Substitutions in a minibinder against a DUF3310 domain-containing protein

Target, a DUF3310 domain-containing protein from Pseudomonadota (possibly one domain of it): MTETNNGGPAFPSITEGEIAKWAGMTKIGPIAHPGMSLRDYFAGQALAGWLASFPPDCGVKAKQCAELAYELADAMIAAGKGGDA

Starting binder, 78 residues: SMSLKKRLKRITRNGLRFAKRTLGFSKKQLKKAKKEMKKAMKEFLKKNPDKADKPPSKDELAEFHIETMKATVKVAKQ

Backbone model:
Amino acid sequence: MTETNNGGPAFPSITEGEIAKWAGMTKIGPIAHPGMSLRDYFAGQALAGWLASFPPDCGVKAKQCAELAYELADAMIAAGKGGDA
Amino acid sequence: SMSLKKRLKRITRNGLRFAKRTLGFSKKQLKKAKKEMKKAMKEFLKKNPDKADKPPSKDELAEFHIETMKATVKVAKQ
């Protein structure tokens, strides 16, 4: 799924890569990379703000923090969709 | 050197500030979040009655931070 172990590009891009292979032949064409989702952006903002508030003598429960950040992102997206123009 | 109780109050204040400034919580959402965080603080101190006036451990601070994050998420879902 990802191109690297870093979760993929943060910004939209188009690269060249394998789009088909059949009978030993490889077709090269454009590969779209959508970049950062709104969900990822909201989760990143939540996580950064919460972790920045941790004092130096505080332990970090990184997995729980990340999970809650994405739960918050999902809630924010749901609230925004209810406000259609 | 700061007591557990005092540290929890600061965490709560900072959490509400983050919810207001970064997450854009409304006045109604901030009231609900404050209520949930105060409830969490009261329950946390009840579990550790002998520790309220003592400096907290790393794990106690981490645990309470998680509780304030949960309160924020709960209000955001309402």

The site combined a largely nonpolar helical surface of the target, including W50, C65, L68 and L72, with the stretch from F54 to K61. Target D57, K61 and E71 supplied charges, and the binder met the site with helices 1 and 3. Every structure and outcome here was computed, and none was measured.

Mutant 1 combined T22D, K70E and V73M. In helix 3, K70 had rested on target L68, and V73 on target E71 and L72; T22 in helix 1 had no stable partner. Predicted binding was much weaker than for the starting design. The binder could not be placed reliably, so contacts offered no explanation. A new acid near target E71 may have been repelled, but no substitution was tested alone.

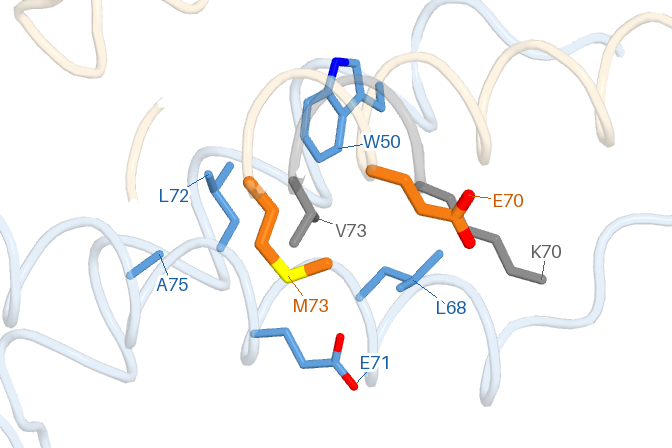
V73M and K70E near target L68, E71 and L72, with old side chains in gray, new ones in orange and target residues in blue. The close-ups each come from a single predicted structure, whose polar contacts are dashed; the text follows the consensus of the predictions, so the two can differ.

Mutant 2 carried H65Q, replacing a helix 3 histidine that lay against target F54, P55 and C58. By the model, it was less likely to bind than the start. Glutamine kept F54 and C58 but lost P55, while other contacts came and went. The flat ring probably fitted this loop better in the starting context.

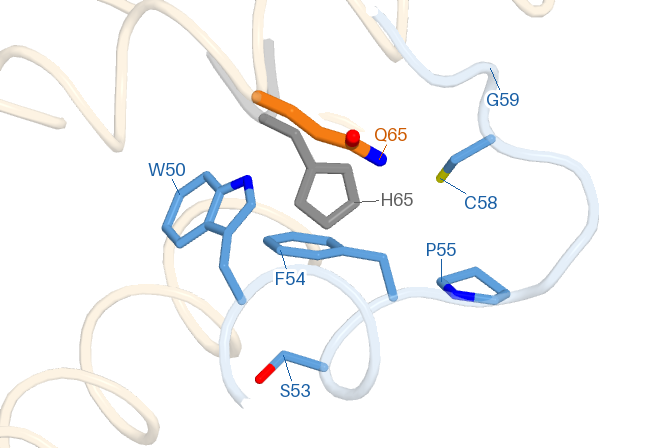
H65Q beside target F54, P55 and C58.

Mutant 3 introduced R7H, L61F and E63D. R7 in helix 1 had formed a salt bridge with target D57; in helix 3, L61 had touched target D57 and C58, and E63 had grazed target K61. The set was predicted to be harmful. D63 gained a salt bridge to target K61, but neither H7 nor F61 held target D57, a loss that may have outweighed the gain.

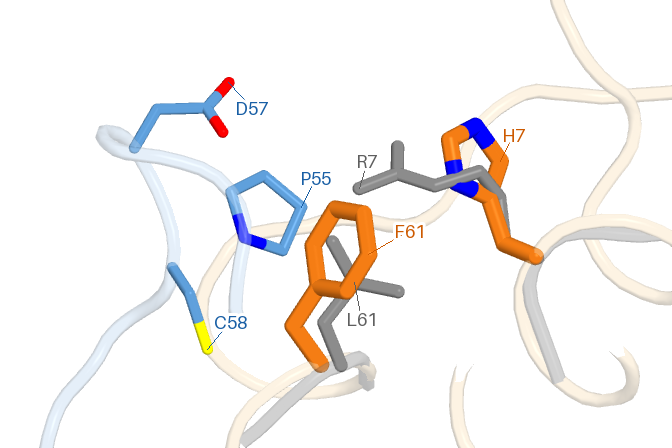
L61F and R7H with target P55, D57 and C58.

Mutant 4 made the substitution T72M, at a helix 3 position resting on target W50. Predicted binding was weaker. Methionine still touched W50, and the contacts did not explain the decline.

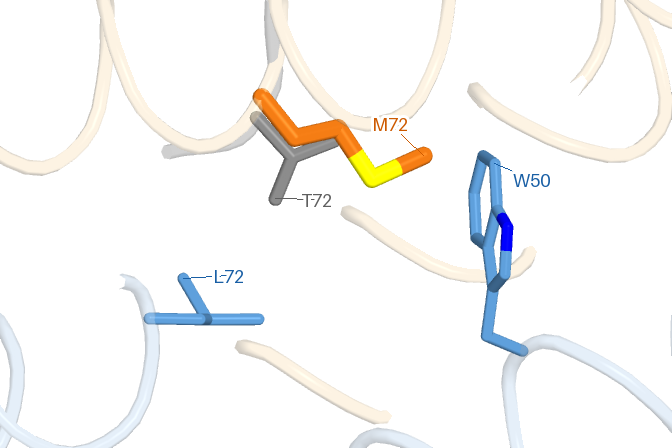
T72M near target W50 and L72.

Mutant 5 changed the same neighbor of target W50 with T72K. It was far less likely to bind than the start, by the model, and yielded no dependable complex. Both replacements were longer than threonine, suggesting limited room, and lysine may have added the cost of burying a charge.

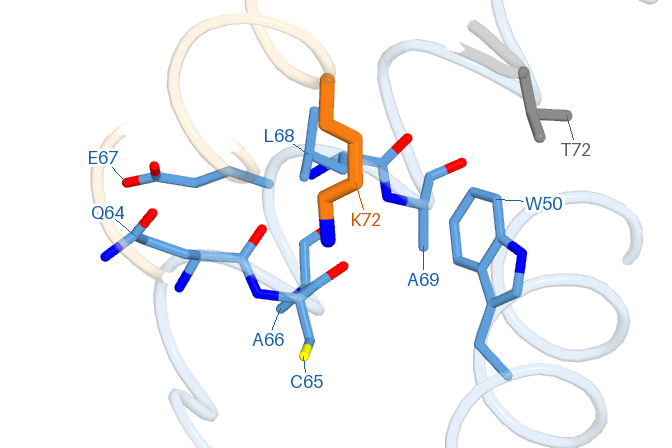
T72K, overlaid on the earlier design's pose, with target W50, C65 and L68.

Mutant 6 carried I66E in helix 3, where isoleucine had spanned target K61, Q64 and L68. This was predicted to be very harmful. Glutamate retained only L68 of these, and binder K58 lost its backbone hydrogen bond to target G59. Despite the nearby lysine, the position seemed to need nonpolar packing more than an opposite charge.

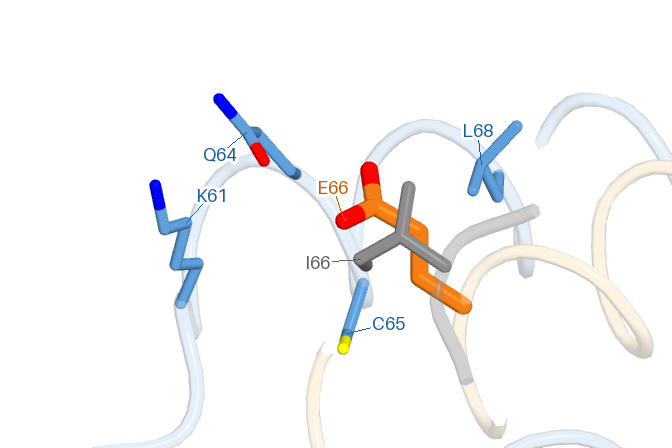
I66E among target K61, Q64, C65 and L68.

Mutant 7 combined I11L, H65Q and M69F. I11 in helix 1 had lacked a steady contact, H65 had met target F54, P55 and C58, and M69 in helix 3 had lain on target W50, C65 and L68. Predicted binding was stronger, and all three substitutions were carried forward in the best design so far. L11 reached target F54 and C58, Q65 lay against target W50 and F54, and F69 added target A69 to methionine's partners. Binder N14 gained contact with target F54 and a hydrogen bond to the backbone of target S53, while binder T68 took over from T72 on target W50. Leucine's different branching and the larger aromatic ring plausibly filled the nonpolar surface better. Since H65Q alone had been unfavorable, its companions either outweighed it or changed its fit.

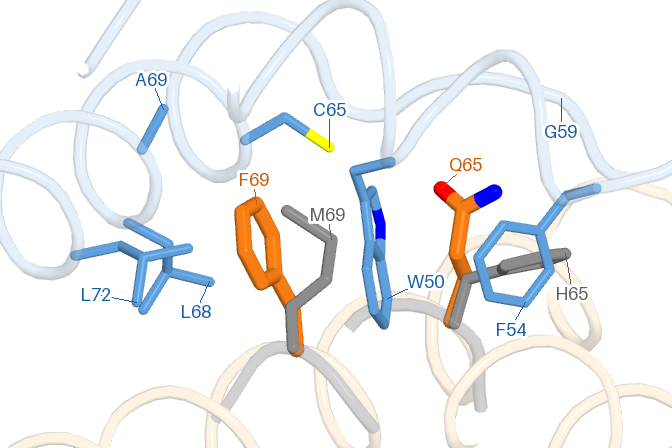
M69F and H65Q with target W50, F54, C65, L68 and A69.

Mutant 8 added R7V, G15A and F18D to helix 1 of that design. R7 had paired with target D57, G15 had skimmed target W50 and F54, and F18 had covered target A46, G49, W50 and L72. Predicted binding was far weaker. A15 touched target W50, but the salt bridge vanished and D18 kept only target G49 and W50. Both the lost ion pair and a carboxylate on a nonpolar patch were likely costs.

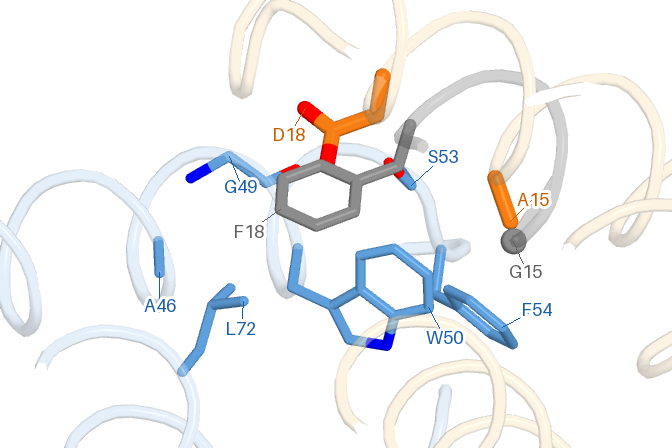
F18D and G15A near target A46, G49, W50, F54 and L72.

Mutant 9 altered only the binder's salt-bridge partner for target D57, through R7Q. The substitution was predicted to be harmful. Glutamine, shorter and neutral, made no lasting contact, although binder L11 picked up target P55. This suggested that the ion pair itself contributed.

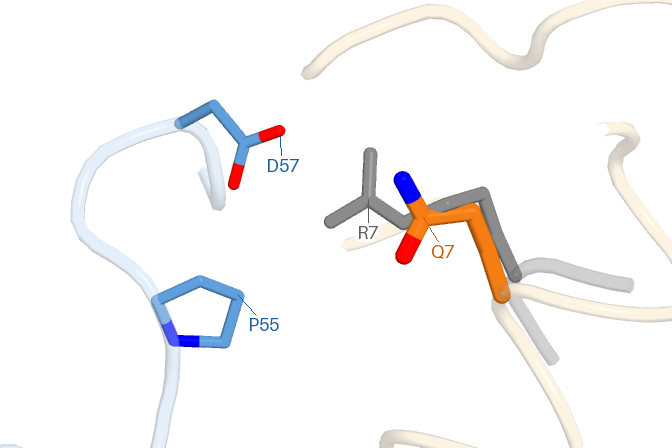
R7Q beside target P55 and D57.

Mutant 10 carried I66V, trimming a side chain that touched target K61, Q64, C65 and L68. It was predicted to be harmless but brought no gain, so mutant 7 remained the best design so far. Valine kept only K61 and Q64. Set beside I66E, this implied that nonpolar character mattered more here than full reach.

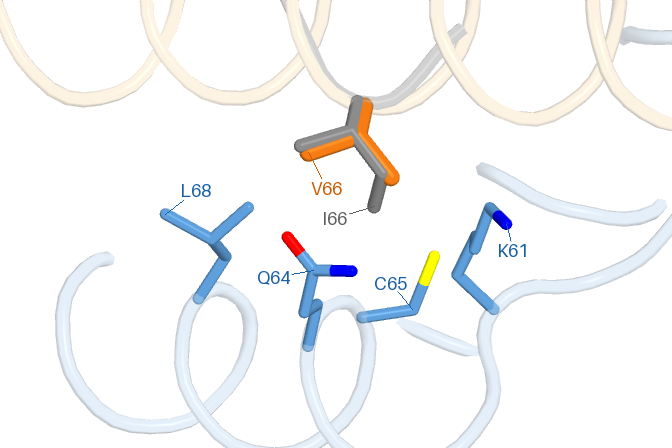
I66V with target K61, Q64, C65 and L68.

Mutant 11 brought together N14E, E63D and K77R. N14 had hydrogen-bonded to the backbone of target S53 and touched F54, E63 had brushed target K61, and K77 at the end of helix 3 had paired with target E71. The model made this mutant less likely to bind. E14 stayed on target F54 without the hydrogen bond, perhaps because glutamate lacks asparagine's donor group. R77 only grazed target E71 and A75, and a new salt bridge from D63 to target K61 apparently did not compensate.

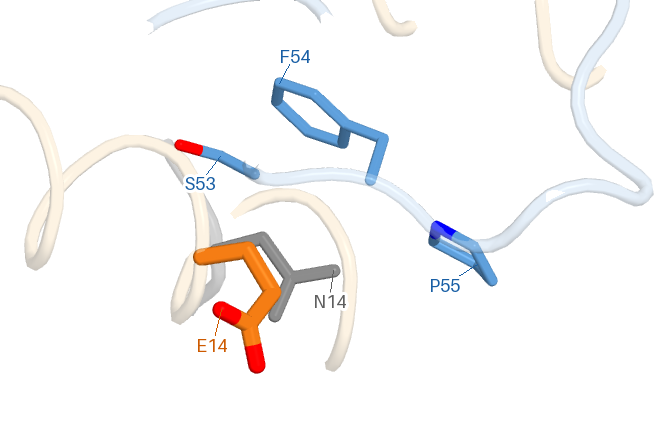
N14E next to target S53, F54 and P55.

Mutant 12 contained G15Y, K58E and A76I. G15 had been in faint contact with target W50 and F54; in helix 3, K58 had leaned on target D57 and G59, and A76 had just reached target L72 and A75. Predicted binding was much weaker, with no reliable arrangement to inspect. Crowding by the larger residues and repulsion between binder E58 and target D57 were possible causes that could not be separated.

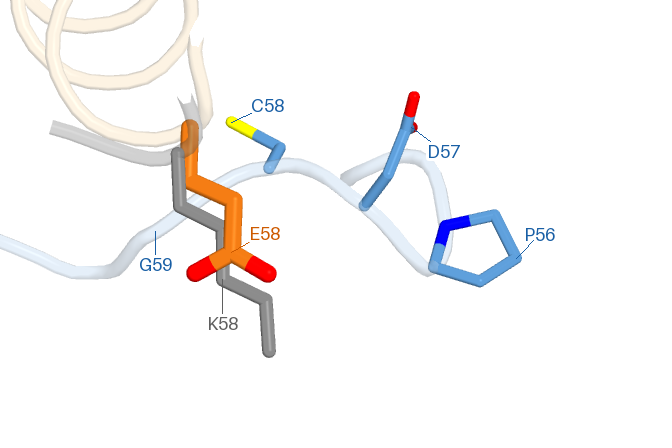
K58E near target D57, C58 and G59.

Mutant 13 combined R7E, A62Y and I66A. R7 had paired with target D57, A62 in helix 3 had sat against target G59 and K61, and I66 had covered target K61, Q64, C65 and L68. Together they were predicted to be very harmful. No trustworthy complex emerged, so charge repulsion, a bulky ring against the loop and lost packing remained conjectures.

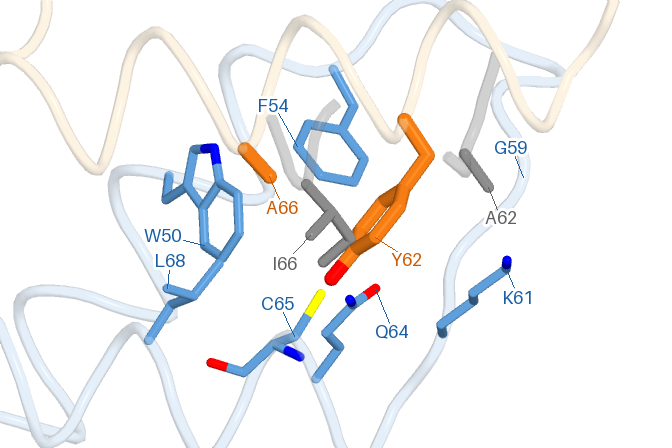
A62Y and I66A with target G59, K61, Q64 and L68.

Mutant 14 carried R7E, L11I and E43K. R7 had engaged target D57, L11 had lain on target F54 and C58, and E43 in helix 2 had no regular target contact. By the model, binding was far less likely. E7 lost target D57, I11 kept only target F54, K43 found no partner, and binder Q65 left target W50. Placing an acid near D57 and loosening the loop packing probably both contributed.

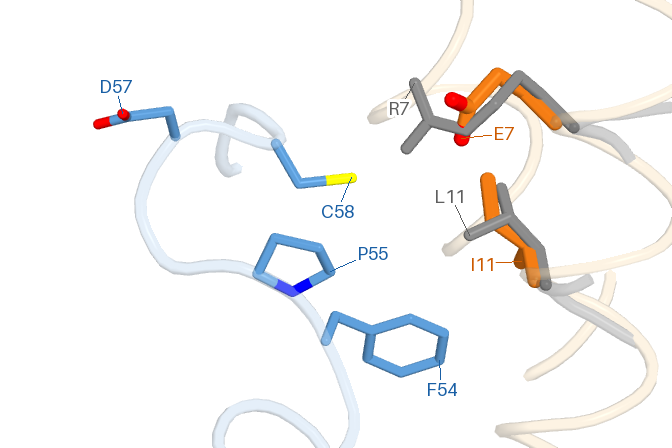
L11I and R7E beside target F54, P55, D57 and C58.

Mutant 15 joined R7E with Q65R and T72I. R7 had bridged to target D57, Q65 had rested on target W50 and F54, and T72 had scarcely reached W50. Predicted binding was much weaker. Yet R65 added packing on target L51 and C58 and hydrogen bonds to the backbone of target L51 and G59, and I72 settled on target W50. E7 had no partner. The extra contacts may not have repaid the charge reversal or the burial of an arginine.

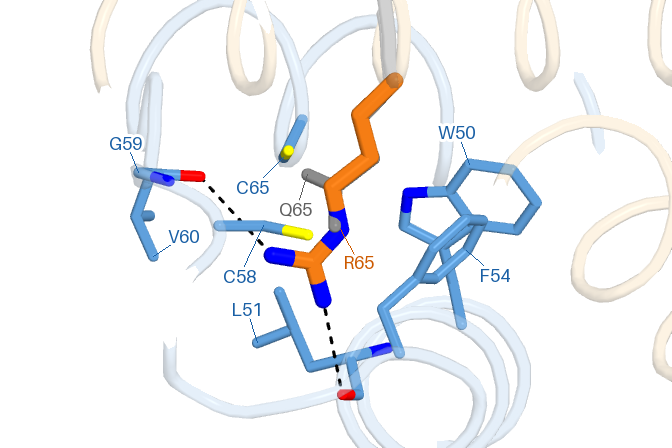
Q65R among target W50, L51, F54, C58 and G59.

Mutant 16 made the single substitution T68L in helix 3, where threonine had touched target W50. It was predicted to be helpful, and this mutant became the best design so far. Binder L68 contacted both target W50 and F54. A longer, wholly nonpolar side chain likely suited the two aromatic rings better than threonine with its hydroxyl.

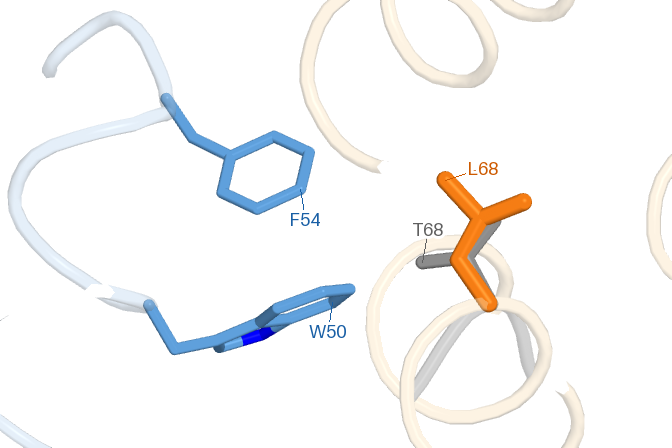
T68L with target W50 and F54.

Mutant 17 added L11M, P49K and E63D to mutant 16. L11 had by then covered target F54, P55 and C58, P49 in a binder loop had no steady contact, and E63 had grazed target K61. Predicted binding was essentially unchanged, and the substitutions were not kept. M11 lost target P55, K49 stayed unengaged, and D63 formed a salt bridge with target K61. These changes may have been minor or may have cancelled.

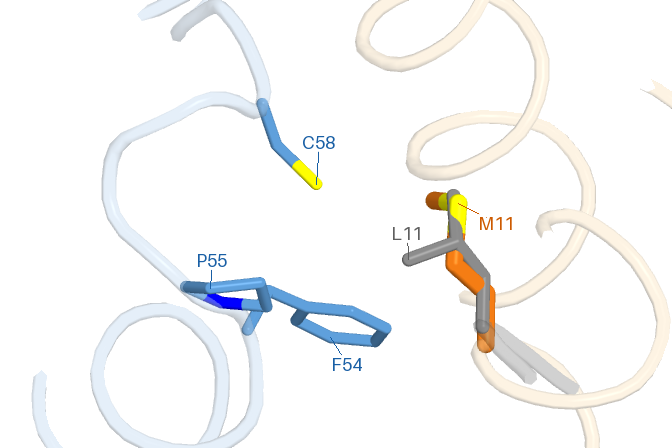
L11M near target F54, P55 and C58.

Mutant 18 combined Q65H, I66Y and F69M. Q65 had touched target W50 and F54; I66 target K61, Q64, C65 and L68; and F69 target W50, C65, L68 and A69. By the model, it was less likely to bind than mutant 16. H65 gained a hydrogen bond to target W50 and contact with C58, Y66 lost target C65, and M69 kept phenylalanine's partners. The contacts explained little, though tyrosine may have been too bulky or methionine less snug.

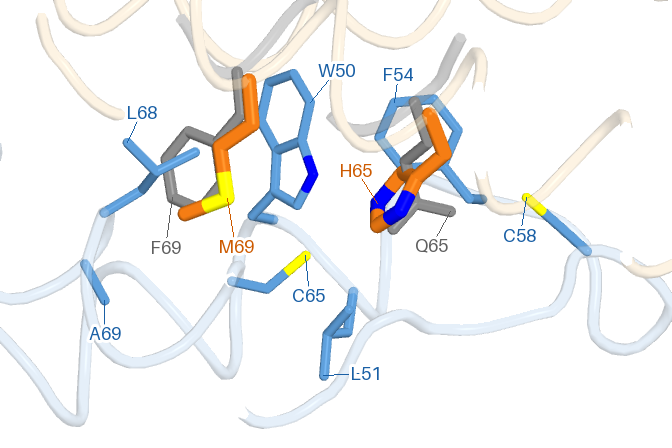
Q65H and F69M with target W50, F54, C58, C65 and L68.

The best design overall was mutant 16, carrying I11L, H65Q, T68L and M69F. Its predicted binding was much stronger than that of the start, and its interface was modelled with confidence.

Final binder: SMSLKKRLKRLTRNGLRFAKRTLGFSKKQLKKAKKEMKKAMKEFLKKNPDKADKPPSKDELAEFQIELFKATVKVAKQ

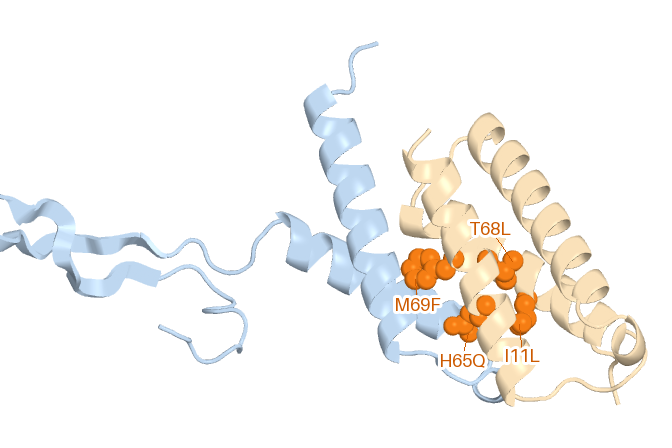
The whole final complex, with the target in pale blue, the binder in pale orange and side chains that differ from the start as orange spheres.

The predictions favored nonpolar coverage of target W50, F54 and their surroundings, supplied by leucines at binder positions 11 and 68 and phenylalanines at 18 and 69. Of these, only the leucine at 68 was tested alone. Binder position 66 suited a branched nonpolar residue, either isoleucine or valine. Among polar binder residues, N14 hydrogen-bonded to the target backbone, and Q65 was favored only in company with L11 and F69. Around this core, binder R7, D59 and K77 paired with target D57, K61 and E71 respectively, with the clearest evidence for arginine at 7.

The predictions disfavored glutamate at binder position 66, methionine or lysine at 72, and every mutant that gave up R7. Acids at binder positions 14, 18, 58 and 70 and tyrosines at 15, 62 and 66 appeared only in unfavorable combinations, so they were suspect but not individually to blame. Extra salt bridges or hydrogen bonds did not ensure stronger predicted binding; the gains came when nonpolar packing grew and the existing charge pairs were kept.